Researcher: The target is a DUF4371 domain-containing protein from Polyphaga, possibly a single domain of it: MSSDIESFLCNYLQTTHFSIQLDESTLPDNAALLLAYVRFIMNQEINEELLFARTLITDTKGESIFHVLKDYFIEKAIPLSNIISVATDGVPAMVGRYRGFISYLKQNVSGVLAIHCVIHR

The starting design is a 65-residue minibinder: SLRRLLKVYDAAVVAIVKAKTEKEVDAIIKKHFRDVKAAGIVMSEEEKREHREGFKSLFRKLQAQ

Backbone model:
């Protein structure tokens, strides 16, 4: 994403409510990449954009995932409270009751909607 | 699928943004749970309570702007 497009998007997200979708990818060197997509209303339509892609340097546990997200939001001055919902897969790092990413997010964002993919094994 | 479920949530959010009263919000939430069920997703009563509160919280945040 170009710097101008990211700046416009982040400025818009500072003042609107949006949904976020998290996905993990494995890089060729076996490093984990966190992908964050945002879904928001602009011009009465749902828009979807890749917000960021960042390497999970420490580990892939839910707390580490939450801090990567939080650090990005702080860097771009986007209030965490603007998140209405979060969609993740159902793996323990995301949905674990006490140490999952969603647990950390709910401690920081009152009323956030957690959406899990129920297509499971 | 996840994409189908996200479209159901998108529609509910769009409706909440347009809503003017708590009564309209209650109707939107009721329809949302029907749409989630039609998408093949079973929600527990606890999950339904959390999501109802989440939609109402969103509505109230938008009214305060």
């Amino acid at each position: 994403m170009s710097s101008d497009i990211e700046s416009f998007l982040c400025n818009y997200l500072q003042t609107t409510h949006f949904s976020i979708q998290l996905d993990e990818s494995t890089l060729p060197d076996n490093a984990a990449l966190l992908l964050a997509y945002v879904r928001f209303i602009m011009n009465q339509e749902i828009n979807e954009e890749l917000l960021f892609a960042r390497t999970l340097i420490t580990d892939t546990k839910g707390e580490s995932i939450f801090h990567v997200l939080k650090d990005y939001f702080i860097e771009k001055a986007i209030p965490l409270s603007n998140i209405i919902s979060v969609a993740t897969d159902g793996v323990p790092a995301m949905v674990g009751r006490y140490r999952g990413f969603i647990s950390y997010l709910k401690q920081n964002v009152s009323g956030v909607l957690a959406i899990h993919c129920v297509i499971h094994r | 699928s996840l994409r189908r479920l996200l479209k159901v949530y998108d529609a509910a959010v769009v409706a909440i943004v347009k809503a003017k009263t708590e009564k309209e919000v209650d109707a939107i939430i009721k329809k949302h749970f029907r749409d989630v069920k039609a998408a093949g997703i079973v929600m527990s009563e606890e999950e339904k309570r959390e999501h109802r509160e989440g939609f109402k919280s969103l509505f109230r945040k938008l009214q305060a702007q």

How does it sit?

Modeller: All structures and outcomes here are computed, with no laboratory measurement behind them. The binder's first helix lays Leu5, Leu6, Tyr9, Val13 and Val14 across a hydrophobic surface formed by the target's Ile41, Ile46, Ile84, Leu113 and Ile115, while its Asp10 makes a salt bridge to target Arg39. From the third helix, His51 and Phe55 meet target Leu113, and Leu58 meets target His17 and Ile84.

Researcher: With arginine in place of Leu6, is predicted binding worse?

Modeller: Yes, far worse. Leu6, in the first helix, rests against target Ile115, whereas the arginine variant cannot be placed reliably. A positive charge probably suits neither that isoleucine nor the target's nearby Arg39.

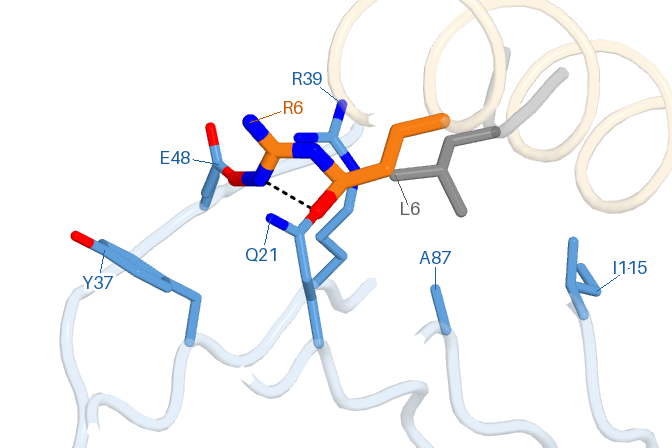
Arginine in place of Leu6 near target Arg39 and Ile115, with the old side chain gray, the new orange and target residues blue. Dashes in these pictures mark polar contacts in a single prediction; the text counts only contacts that most of the models share.

Researcher: Is leucine in place of Val13 better, worse or a tie?

Modeller: Worse, by prediction. Both touch target Ile84, but the binder's Leu6, Tyr9 and Leu58 lose contacts. The longer side chain may nudge the helices out of position.

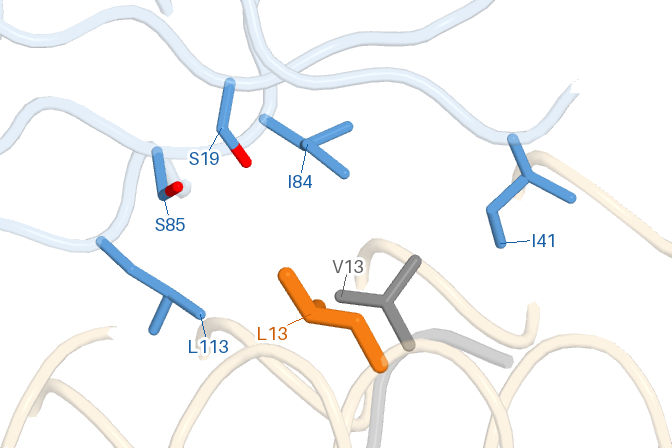
Leucine in place of Val13, near target Ile84.

Researcher: What impact does leucine in place of Gly54 have?

Modeller: Most likely a strongly negative one. This third-helix glycine only grazes target Gly111 and Leu113, and leucine leaves no dependable docking arrangement. The gap is probably too small for it.

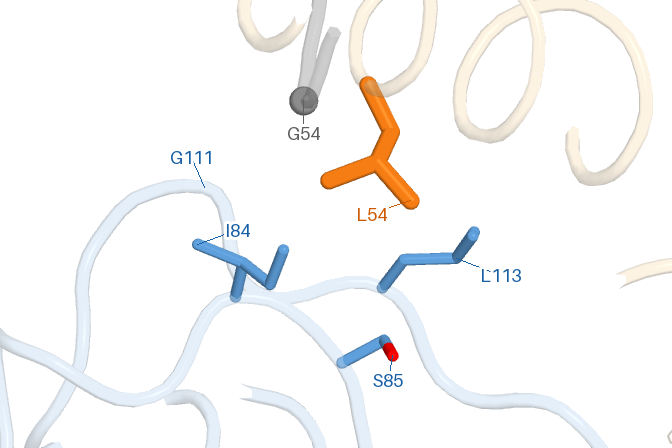
Leucine in place of Gly54, near target Gly111 and Leu113.

Researcher: Does binding go down with tyrosine in place of His51?

Modeller: No, it is predicted to rise. Histidine touches target Leu113 and hydrogen-bonds to the Ala114 backbone. Tyrosine gives up that bond but spans Leu113 and Ile115, plausibly covering this greasy strand better. Binder Leu6 also gains target Ala87 and Tyr9 hydrogen-bonds to target Ser85, though Phe55 leaves Leu113. This variant becomes the current lead, the basis for the next edit.

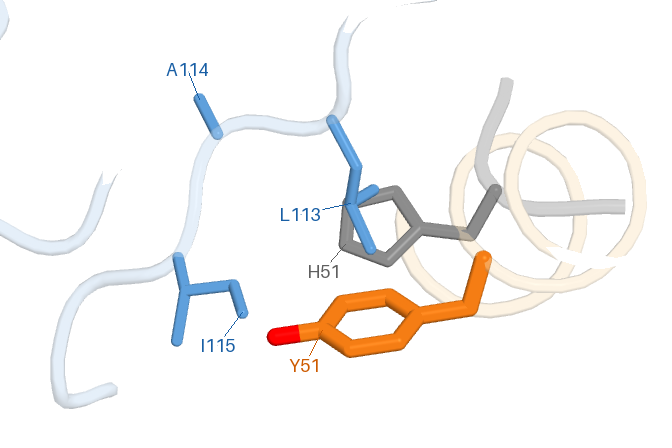
Tyrosine in place of His51, beside target Leu113, Ala114 and Ile115.

Researcher: Is valine in place of Ser1 favourable?

Modeller: No, it is predicted to be unfavourable. At the binder's tip, valine turns a faint touch on target Cys117 into a real contact, so the contacts do not explain the decline.

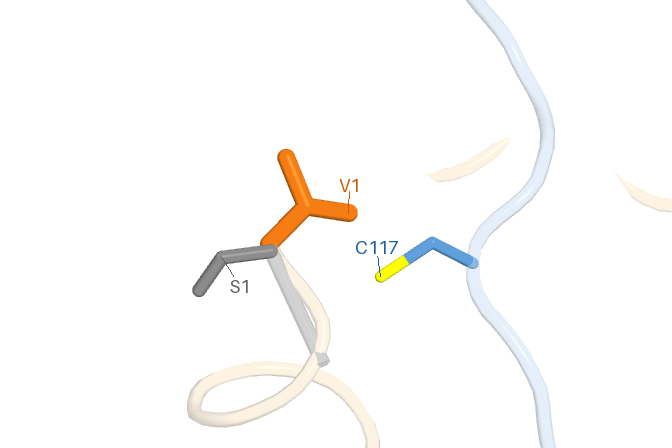
Valine in place of Ser1, beside target Cys117.

Researcher: Is isoleucine in place of Leu5 worse than the current lead?

Modeller: Yes, in the prediction. Both lie against target Ile115. Isoleucine branches closer to the backbone, which may suit this helical position less well.

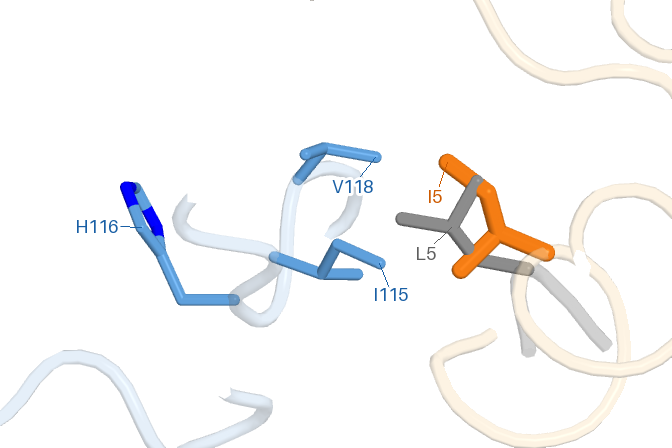
Isoleucine in place of Leu5, beside target Ile115.

Researcher: How would you class glutamate in place of Asp10?

Modeller: As far worse, computationally. The salt bridge to target Arg39 and the contact with Ile46 survive, but binder Val14 loses target Ile41. The extra length may disturb neighbouring packing.

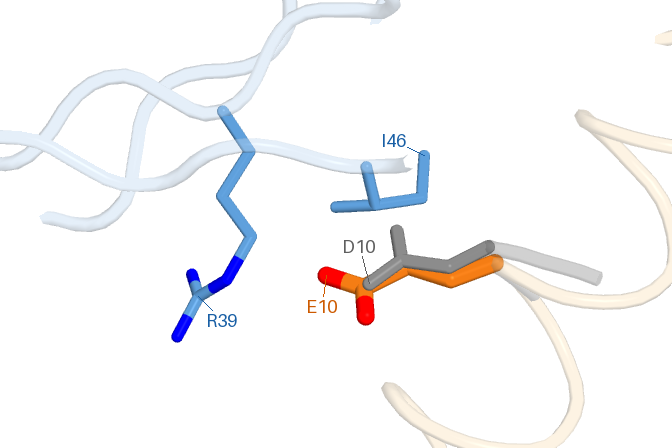
Glutamate in place of Asp10, with target Arg39 and Ile46.

Researcher: What is the effect of arginine in place of Val14 together with isoleucine in place of Tyr51?

Modeller: Strongly negative, most likely. Val14 covers target Ile41 and Ile46, and Tyr51 covers Leu113 and Ile115, but the variant has no trustworthy placement. Either a charge among isoleucines or the missing ring could be responsible.

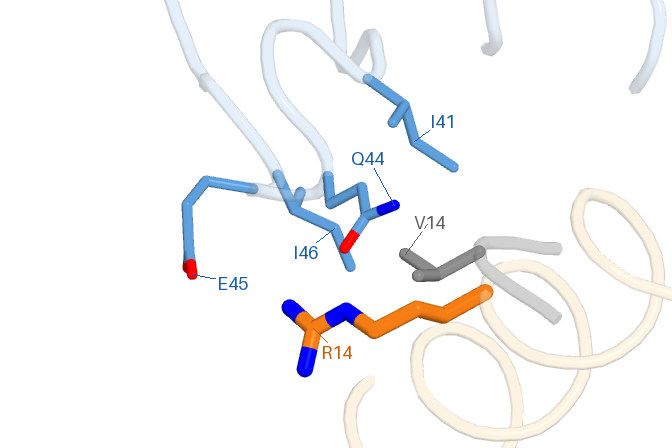
Arginine in place of Val14, near target Ile41 and Ile46.

Researcher: Does binding fall with tyrosine in place of Ser1 plus tryptophan in place of Val42?

Modeller: Yes, steeply, as modelled. Tyrosine leans on target Cys117, while tryptophan, replacing a loop valine that brushes target Val118, finds no stable partner. Target Ile41 passes from binder Val14 to Val13, and binder Lys18 reaches target Gln44, suggesting a shifted helix. Neither edit can be blamed alone.

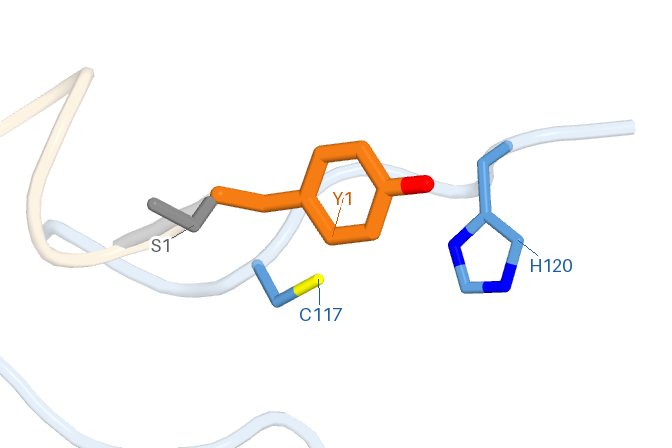
Tyrosine in place of Ser1, near target Cys117 and His120.

Researcher: Does threonine in place of Leu2 help?

Modeller: No, it is predicted to do considerable harm. In the current lead, Leu2 lies against target His116. Threonine instead hydrogen-bonds to the target's Cys117 backbone, and binder Lys61 loses its bond to target Ser110. The polar contact apparently cannot replace leucine's bulk.

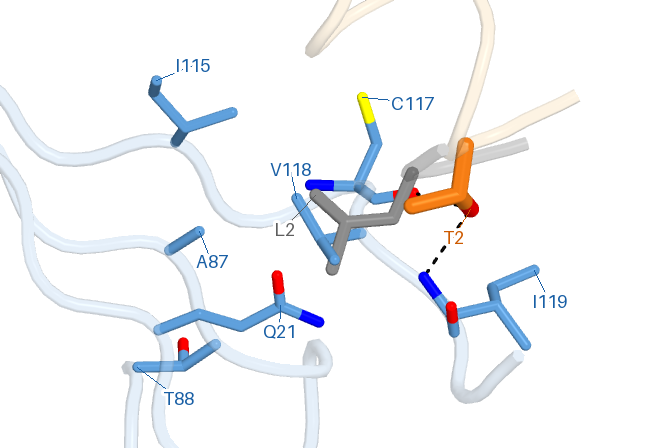
Threonine in place of Leu2, near target Ile115, Cys117 and Val118.

Researcher: Is asparagine in place of Asp10 a weaker binder?

Modeller: Yes, much weaker by prediction. The neutral amide keeps target Ile46 but forfeits the Arg39 salt bridge, and binder Val14 again loses target Ile41. Taken with glutamate, this suggests both charge and length matter.

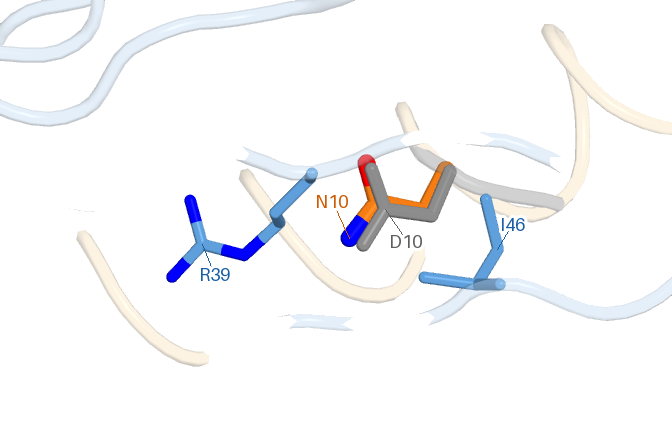
Asparagine in place of Asp10, with target Arg39 and Ile46.

Researcher: Better, worse or tied for histidine in place of Ser57 with phenylalanine in place of Leu58?

Modeller: Better, as computed. Histidine keeps serine's contact with target Gly111 and hydrogen-bonds to the Ser110 backbone, which binder Lys61 releases. Leu58 touches only target Ile84 in the current lead, while phenylalanine also reaches His17. The rings seem to fit these target loops, though the credit cannot be divided. Both edits are carried forward.

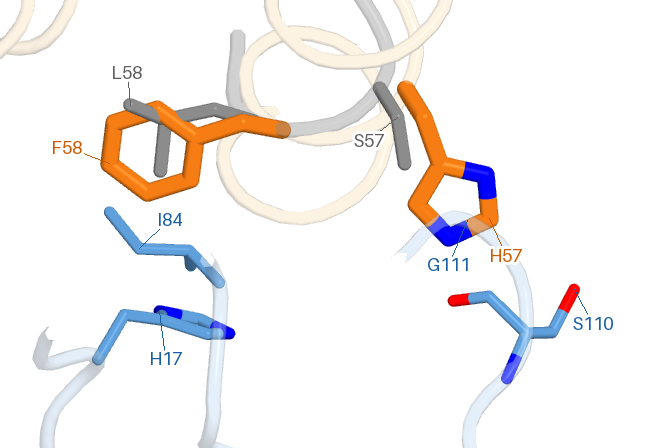
Histidine in place of Ser57 and phenylalanine in place of Leu58, with target His17, Ile84, Ser110 and Gly111.

Researcher: How does tyrosine in place of Leu5 affect binding?

Modeller: Very negatively, in all likelihood. It still meets target Ile115, and polar links to target Lys106 and Ala114 appear elsewhere, but binder Leu6 loses target Ala87 and Tyr9 loses Leu113. As with isoleucine, shape seems to matter beyond simply touching Ile115.

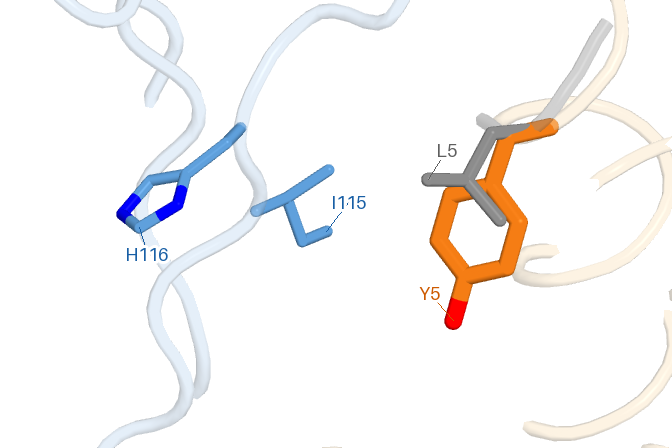
Tyrosine in place of Leu5, near target Ile115 and His116.

Researcher: Does binding drop with threonine in place of His57?

Modeller: Yes, it is expected to. Threonine keeps target Gly111 but loses Ser110. Binder Lys61 regains that backbone bond and Gln65 touches target His17, apparently without compensating. Histidine's longer reach probably helps here.

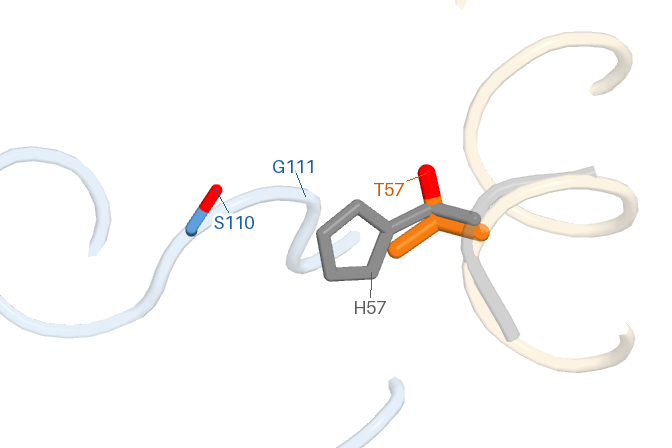
Threonine in place of His57, beside target Ser110 and Gly111.

Researcher: Is alanine in place of Gly54 a favourable edit?

Modeller: Yes, the prediction favours it. Glycine only skims target Gly111, whereas alanine settles against Leu113, although binder Tyr51 loses target Ile115. A methyl group probably fills a space too tight for leucine, and alanine also suits helices. It joins the current lead.

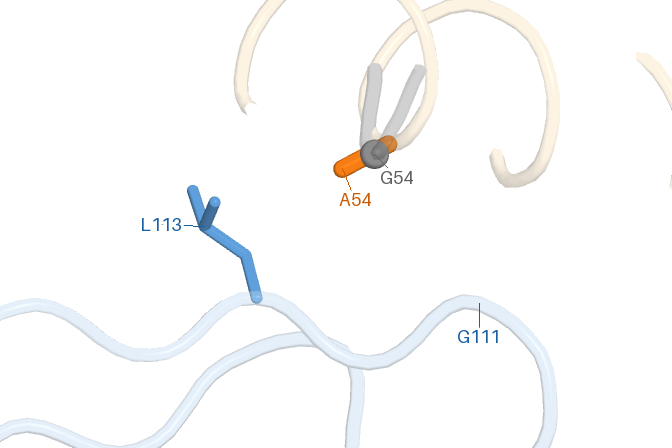
Alanine in place of Gly54, near target Gly111 and Leu113.

Researcher: Is leucine in place of Glu50 worse?

Modeller: Yes, far worse as modelled. This third-helix glutamate is only marginally in contact with target Lys106 and Leu113, and leucine only with Leu113. Lost attraction to the lysine may contribute, but such faint contacts hardly explain the drop.

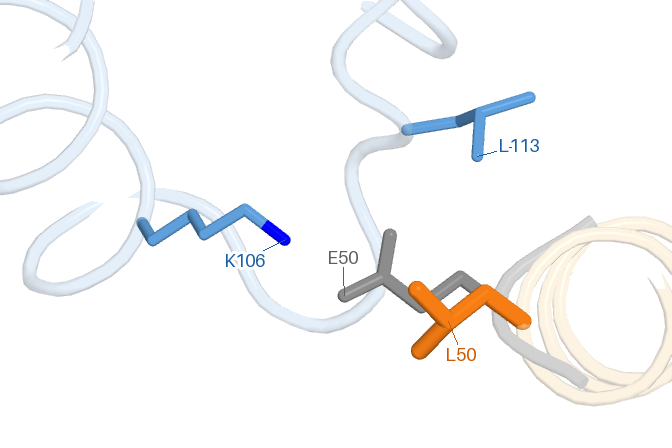
Leucine in place of Glu50, near target Lys106 and Leu113.

Researcher: How would you label glutamate in place of Lys61?

Modeller: A predicted tie. Late in the third helix, lysine now hydrogen-bonds to the target's Ser81 backbone, and glutamate bonds to target His17 instead. One polar link seems to substitute for another, and lysine stays.

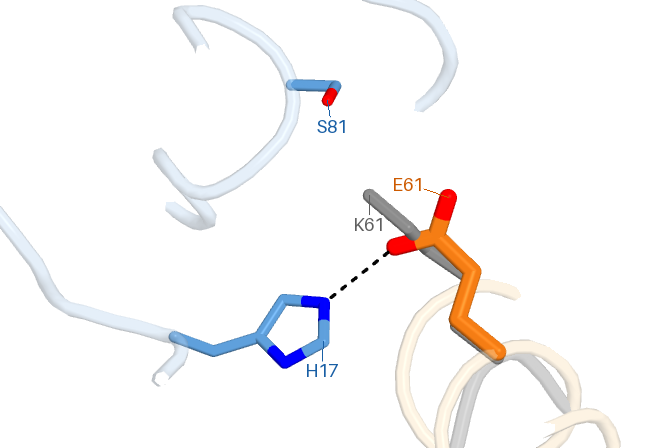
Glutamate in place of Lys61, with target His17 and Ser81.

Researcher: And the impact of tyrosine in place of Lys61?

Modeller: Most likely sharply negative. The ring rests on target His17 without the Ser81 bond. Binder Leu6 and Asp10 lose packing against target Arg39, and Val13 loses Ile84. This position seems to accept either charge more readily than a rigid ring.

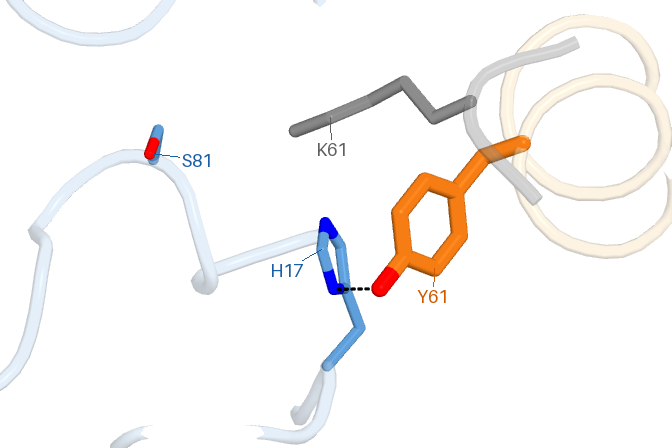
Tyrosine in place of Lys61, with target His17 and Ser81.

Researcher: Which design comes out best?

Modeller: The one carrying Tyr51, Ala54, His57 and Phe58, which has a confidently modelled interface and is predicted to bind far better than the start: SLRRLLKVYDAAVVAIVKAKTEKEVDAIIKKHFRDVKAAGIVMSEEEKREYREAFKHFFRKLQAQ

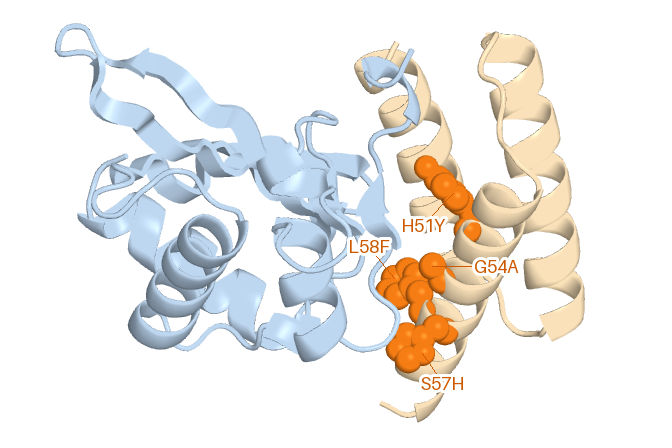
The final complex, with the target pale blue, the binder pale orange and side chains differing from the start as orange spheres.

Researcher: What does this target want from a binder?

Modeller: The predictions favour closely fitted hydrophobic residues on the first helix: leucine at 2, leucines at 5 and 6 over target Ile115, Tyr9 against Ser85 and Leu113, and valines at 13 and 14 against Ile84, Ile41 and Ile46. Position 10 does best with aspartate, opposite target Arg39.

On the third helix, they favour tyrosine at 51 and alanine at 54 over target Leu113, histidine at 57 by Ser110 and Gly111, and its partner phenylalanine at 58 by His17 and Ile84. Glu50 is worth keeping, and 61 prefers a flexible, charged side chain.

They disfavour charge on the hydrophobic surface, oversized side chains at 5, 13, 54 and 61, and a hydrophobic residue at 1. Even conservative swaps on the first helix lower predicted binding.